The starting design is a 63-residue helical minibinder directed at bacterial molybdenum cofactor biosynthesis protein B.

Target sequence: MIRYAILTVSDKGARGEREDRSGPAIREMLPDPPYRLHSYQILPDEREEIARALKELADENQVDLVLTTGGTGLAPRDVTPEATAEVIEREVPGLVEAMRMEGLRVTPLAMLSRAVAGIRKETLIVNLPGSPKGVRENLAVILPVLPHAIEKLLGDPGECGKEEGIPSSGVRLESCTSE

Starting binder sequence: QFDVEKYNPWDLVMEMKKLGVGSDAEKKKFLDLSYAYYFSGDKEEELEEMADSIRRRLRRRAQ

Predicted starting complex, target first:
Amino acid sequence: MIRYAILTVSDKGARGEREDRSGPAIREMLPDPPYRLHSYQILPDEREEIARALKELADENQVDLVLTTGGTGLAPRDVTPEATAEVIEREVPGLVEAMRMEGLRVTPLAMLSRAVAGIRKETLIVNLPGSPKGVRENLAVILPVLPHAIEKLLGDPGECGKEEGIPSSGVRLESCTSE
Amino acid sequence: QFDVEKYNPWDLVMEMKKLGVGSDAEKKKFLDLSYAYYFSGDKEEELEEMADSIRRRLRRRAQ
Repeated sequence: MIRYAILTVSDKGARGEREDRSGPAIREMLPDPPYRLHSYQILPDEREEIARALKELADENQVDLVLTTGGTGLAPRDVTPEATAEVIEREVPGLVEAMRMEGLRVTPLAMLSRAVAGIRKETLIVNLPGSPKGVRENLAVILPVLPHAIEKLLGDPGECGKEEGIPSSGVRLESCTSE
Repeated sequence: QFDVEKYNPWDLVMEMKKLGVGSDAEKKKFLDLSYAYYFSGDKEEELEEMADSIRRRLRRRAQ
């Protein structure tokens, strides 16, 4: 079971001036099971608010995955990558490289993405573009590896559940359930 | 019908160039709208309206 959060970054969305369709698109792509939505928030394009939300999701709520949507382009208020970089401890550049490579097959706009992916404690954080199209195109690329990535991040406990979620150090291997 | 989920905006601009449809200003506006939609979800209605208008003009010129 992978606990995840959706964080939509949009000034207009946060003011209620536009319906967010990107968050729902993320949710549609993550079936339950094995994914379980912990929370869904819409925030303005403010670096400090984004960073605070990411820290809370990783540090207090201890979700396995945070998917952000919005704020990854070149506009002056696009600051999601900077907020993300501020809070992650390790980068996972291959995720955003793969999304960009496949995105370039569909649109040159993919090369303008400043998306970041990285790890804070036991939480994987990945930036996605701020539209349903951008979400579907990019998330589809990494979906096949997300469960495995999260298992490795948690120390692959086999199935002792998430009770220890020990990140990098603890491999509790558990094949105890042998699955 | 134009589907913002499945169409590459550069393909539409290239078709406009091939068939002589649209001014340079129109092509630039379409790409600006495509950028705004892709990264922010913004301007979706404007993008759809403009794309539909362009597609109708392209169909009339295509033979």

All structures and binding effects described here are computed with a model rather than measured.

The binder docks mainly through its second helix and the following loop. Tyr35 and Phe39 rest against target Leu109 and Leu112, Tyr37 and Tyr38 lie along target residues 129–134, and the backbones of Phe39 and Gly41 hydrogen-bond to that of target Gly130. Asn8 and Trp10 meet target Val106 and Pro108, respectively. Salt bridges join Glu5 to target Arg136, Asp42 to target Lys12 and Arg18, and Glu44 to target Arg21. Each variant is built from, and compared with, the best binder so far, called the incumbent.

## Variant 1

Phe39Tyr leaves computed binding essentially unchanged and is not kept. Tyrosine adds hydrogen bonds to the target backbone at Leu109, Ala110 and Ser113, but loses packing against target Thr72 and Leu112, while binder Tyr37 and Tyr38 also shed some packing. Gains and losses may cancel.

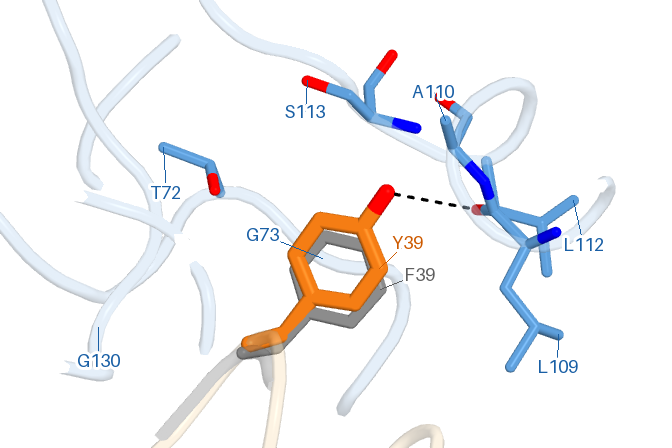
Phe39Tyr, with the old side chain gray, the new one orange, and target residues including Leu109, Ala110 and Ser113 blue. These views use one predicted model apiece and draw its polar contacts as dashes; the text goes by what most predictions agree on, which may be fewer bonds.

## Variant 2

Phe39Asp/Asp42Gln is predicted to bind more weakly. No reliable pose emerges, so the cause is uncertain. Placing a carboxylate beside target Leu109 and Leu112 could be costly, as could neutralizing the partner of target Lys12 and Arg18.

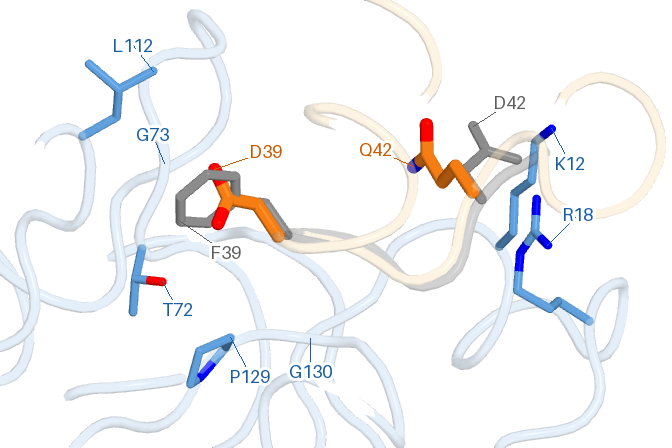
Phe39Asp/Asp42Gln with target Lys12, Arg18, Leu112 and Gly130.

## Variant 3

With Leu31Val, computed binding goes up, making this the incumbent. Neither side chain at this second-helix position touches the target consistently. Elsewhere, Asn8 and the Val4 backbone gain hydrogen bonds to target Lys133, and Trp10 reaches target Thr107, while Tyr38 leaves target Leu109. The benefit is probably indirect, perhaps a shift in how the binder sits.

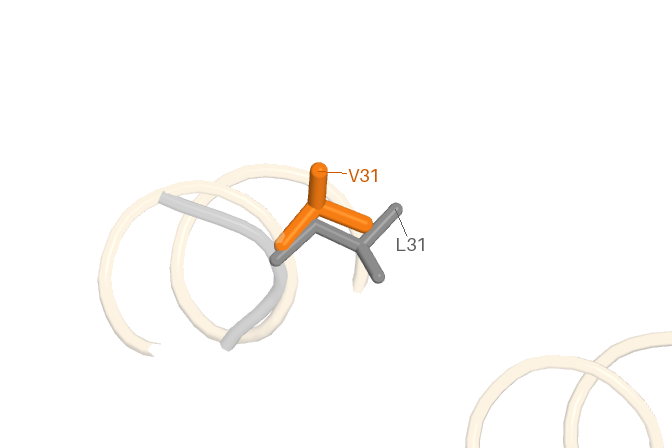
Leu31Val, with no target residue near enough to draw.

## Variant 4

The predicted effect of Trp10Leu/Ser40Glu is strongly negative. Of the tryptophan's contacts with target Thr107, Pro108 and Leu109, the smaller leucine keeps only Pro108. Glu40 retains a backbone hydrogen bond to target Arg18 but brings its charge near target Asp78. Val4 and Asn8 also lose their bonds to target Lys133. Lost contacts and repulsion may both contribute.

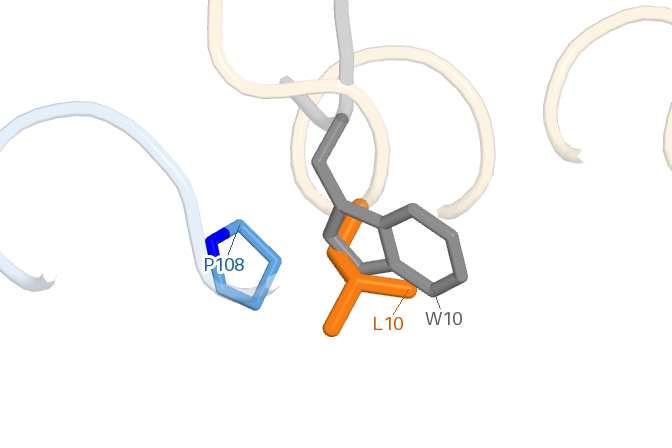
Trp10Leu beside target Pro108, with the old binder overlaid on the new pose.

## Variant 5

Tyr38Leu/Phe39Tyr strengthens the modelled interaction, and both mutations carry forward. Leu38 trades contacts with target Pro129 and Asn138 for packing against target Leu109, preserving the backbone bond to target Ser131. Tyr39 adds hydrogen bonds to the target backbone at Leu109 and Ser113, this time staying against Leu112. Since Phe39Tyr alone was neutral earlier, leucine may help the tyrosine settle, although Leu38 is never tested separately.

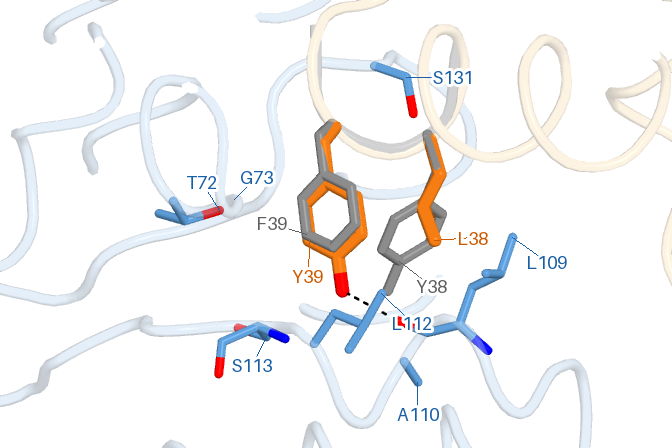
Tyr38Leu/Phe39Tyr with target Leu109, Leu112, Ser113 and Ser131.

## Variant 6

Leu19Asn makes no appreciable difference to predicted binding, and the incumbent stands. This first-helix position has no persistent target contact with either side chain.

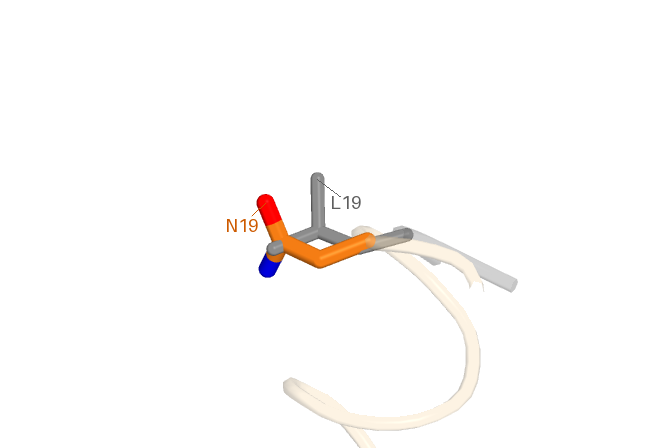
Leu19Asn, with no target residue within drawing range.

## Variant 7

Asn8Glu/Leu19Asn is predicted to bind more tightly and becomes the incumbent. Loop residue 8 still rests on target Val106, but its hydrogen bond to target Lys133 becomes a salt bridge, apparently outweighing the like charge of nearby target Glu137. Because Leu19Asn alone is neutral, Glu8 is the likely source of the gain.

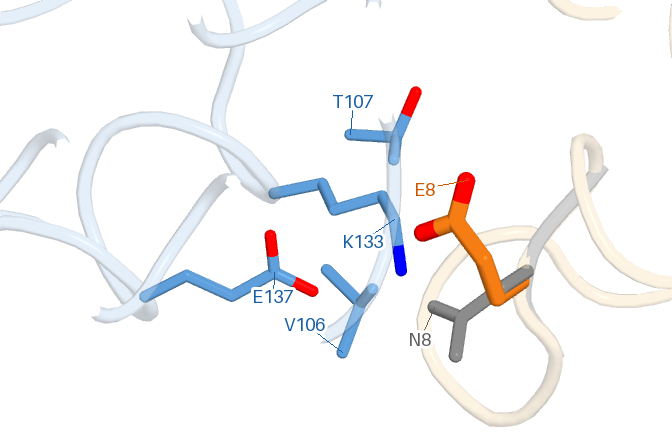
Asn8Glu with target Val106, Thr107, Lys133 and Glu137.

## Variant 8

Computed binding drops sharply with Val4Asp/Glu8Thr, and the binder cannot be placed with confidence. Threonine cannot sustain the salt bridge to target Lys133, and Asp4 might disturb the loop whose backbone binds that same lysine.

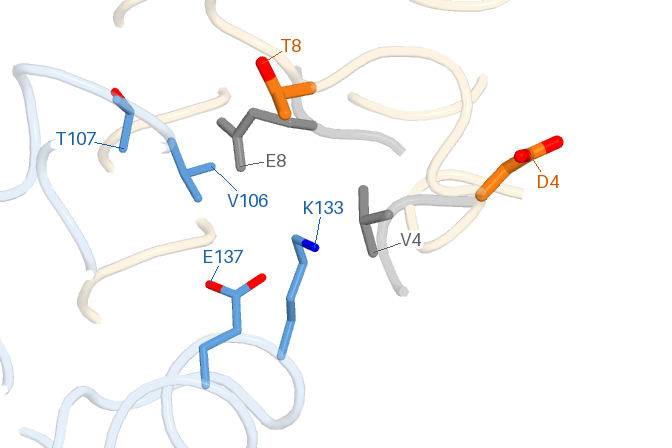
Val4Asp/Glu8Thr with target Val106, Lys133 and Glu137.

## Variant 9

Ser40His/Asp42Tyr is computed to be highly unfavorable. The pose is uncertain, but Tyr42 lacks the charge that paired with target Lys12 and Arg18, and histidine may crowd the end of the binder's second helix.

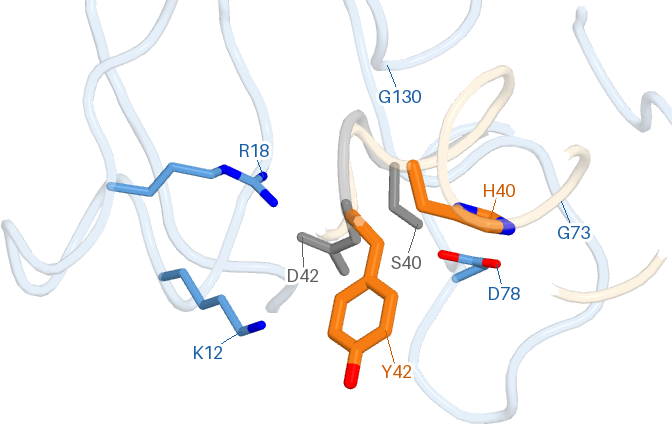
Ser40His/Asp42Tyr overlaid on the earlier pose, with target Lys12, Arg18 and Asp78.

## Variant 10

Ser40Ala alone greatly weakens the modelled interaction and leaves no dependable pose. Ser40 binds target Arg18 through its backbone, which alanine shares, so the contacts do not explain the loss. The hydroxyl may stabilize the turn out of the helix.

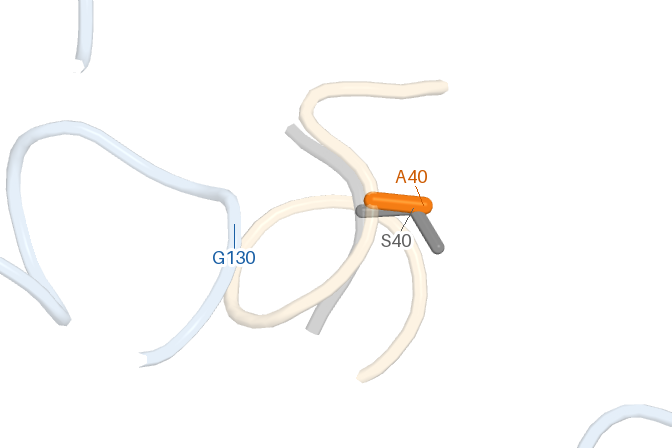
Ser40Ala overlaid on the earlier pose, beside target Gly130.

## Variant 11

For Gly41Ser, the predicted effect is large and negative. The new serine touches target Ser131, but binder residues 39 and 41 both lose their backbone hydrogen bonds to target Gly130. Glycine's small size and conformational freedom probably permit this close approach.

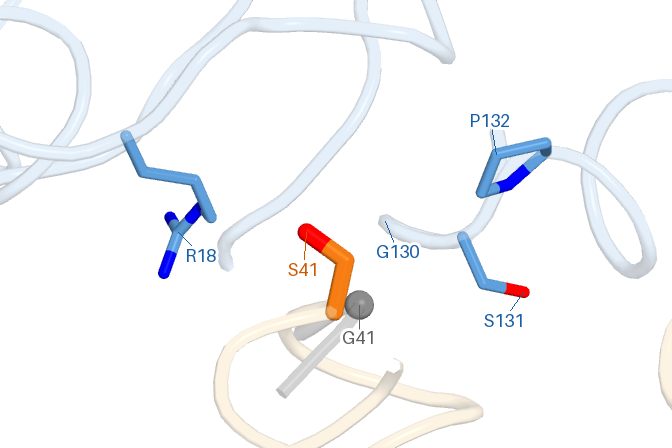
Gly41Ser with target Arg18, Gly130, Ser131 and Pro132.

## Variant 12

Leu38Gln/Asp42Asn is predicted to bind far more weakly, with no trustworthy docking geometry. Asparagine matches aspartate in size but cannot form salt bridges with target Lys12 and Arg18. Making position 38 polar may also contribute.

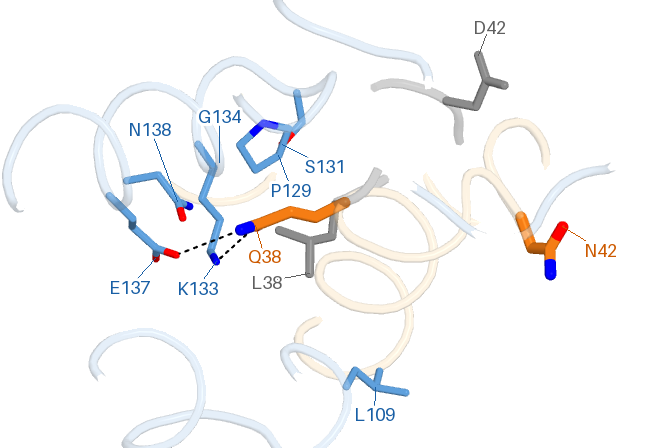
Leu38Gln/Asp42Asn with target Leu109, Pro129, Ser131 and Asn138.

## Variant 13

Computed binding holds roughly level with Val31Ile/Leu38Phe, which is not adopted. Residue 31 only grazes target Leu109 either way. Phe38 adds packing against target Pro129 and Gly134, perhaps offset by Tyr37 losing contact with target Pro132.

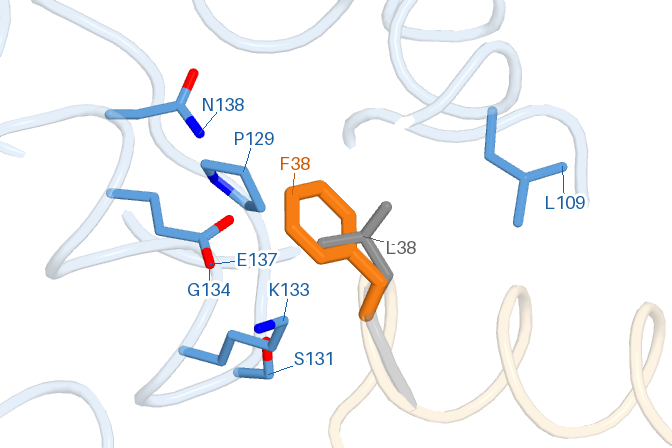
Leu38Phe with target Pro129, Ser131 and Gly134.

## Variant 14

Under Tyr35Trp, the modelled interaction gets much weaker. Tyrosine hydrogen-bonds to the backbone of target Leu74 and leans on target Leu112. Tryptophan loses both, lying instead against target Leu74, Ala75 and Leu109. Extra nonpolar surface appears to be a poor substitute for a well-placed hydroxyl.

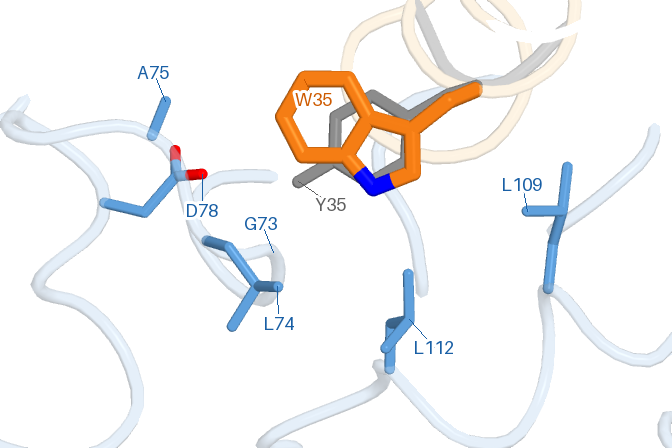
Tyr35Trp with target Leu74, Ala75, Leu109 and Leu112.

## Variant 15

Tyr39Phe/Glu44Asp is computed to be unfavorable. Phe39 keeps its packing but forfeits the hydrogen bonds to the target backbone at Leu109 and Ser113. Asp44, in the third helix, still pairs with target Arg21. The missing hydroxyl is therefore the likelier cause, though the shorter acid may matter too.

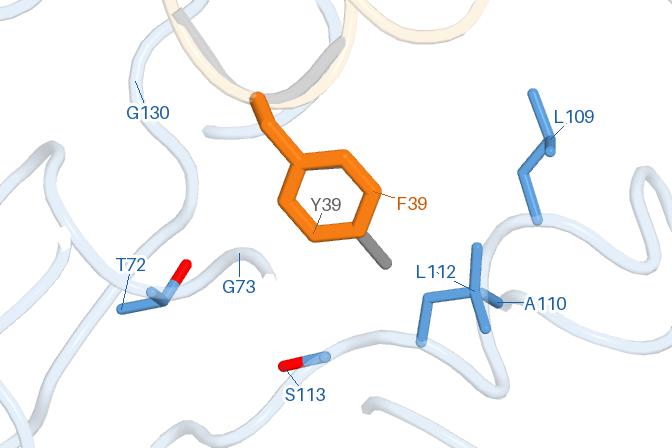
Tyr39Phe with target Gly73, Leu109, Leu112 and Ser113.

## Variant 16

With Ser34Ala/Glu44Phe, computed binding goes down. Residue 34 remains marginal to target Leu109, whereas Phe44 gives up the salt bridge to target Arg21 and finds no lasting replacement. That loss plausibly outweighs a new contact between Glu8 and target Thr107.

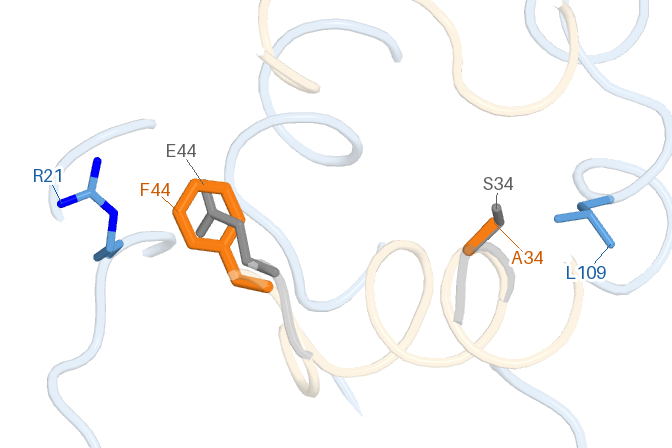
Ser34Ala/Glu44Phe with target Arg21 and Leu109.

## Variant 17

The predicted effect of Glu8Gln/Glu44Gln is about neutral, so the incumbent stays. Hydrogen bonds replace the salt bridges to target Lys133 and Arg21. Gln8 also hydrogen-bonds to target Glu137, formerly a like-charged neighbor, and the Tyr7 backbone engages target Lys133. These gains may compensate for the lost charge pairs.

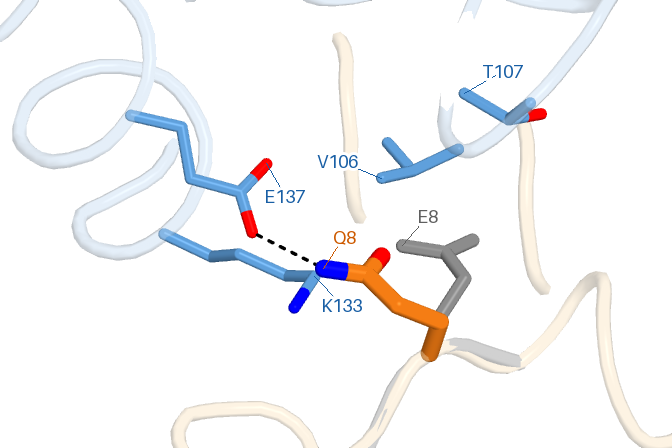
Glu8Gln with target Val106, Lys133 and Glu137.

## Variant 18

Glu8Pro/Tyr37Phe sends computed binding steeply down, and the pose becomes unreliable. Proline removes the charge facing target Lys133 and constrains the loop, while Phe37 lacks the hydroxyl that bonded to that lysine's backbone. Either could be responsible.

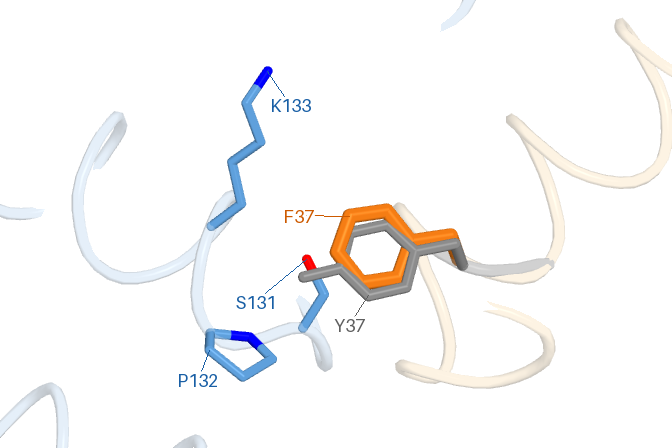
Tyr37Phe with target Ser131, Pro132 and Lys133.

## Final design and target preferences

The best design is variant 7, carrying Asn8Glu/Leu19Asn/Leu31Val/Tyr38Leu/Phe39Tyr. Its interface is confidently modelled, and it is predicted to bind far more tightly than the start.

Final sequence: QFDVEKYEPWDLVMEMKKNGVGSDAEKKKFVDLSYAYLYSGDKEEELEEMADSIRRRLRRRAQ

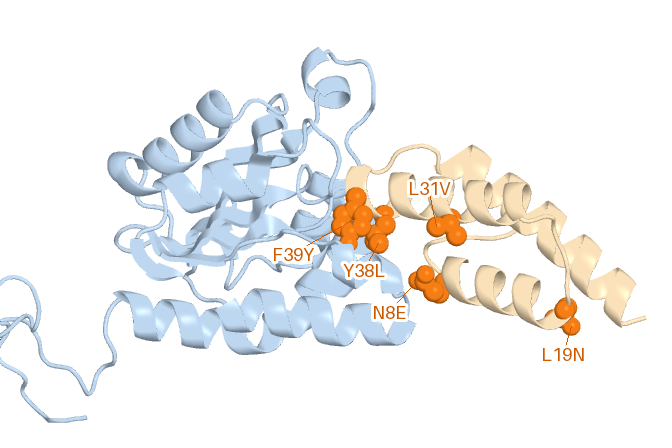
The final complex, with the target pale blue, the binder pale orange, and side chains differing from the start as orange spheres.

The predictions favor a binder that hydrogen-bonds to the target's backbone while packing beside it. Tyrosines do both at binder positions 35, 37 and 39, reaching target Leu74, Lys133, and Leu109 with Ser113, respectively. Position 38 accepts leucine or phenylalanine, Trp10 covers target residues 107–109, and valine is preferred to leucine at 31, probably indirectly. Ser40 and Gly41 are best retained where the binder turns against target Arg18 and Gly130.

Around this core, the predictions favor acidic partners for the target's basic residues. This applies especially to Asp42, since every variant replacing it fares worse, albeit always alongside another mutation. Glutamate suits positions 8 and 44, though glutamine at both serves about equally well. The clearest changes to avoid are tryptophan at 35, alanine at 40 and serine at 41. Paired mutations also argue against an acid at 39 or 40, a smaller residue at 10, and side chains at 8 or 44 that cannot bond to target Lys133 or Arg21.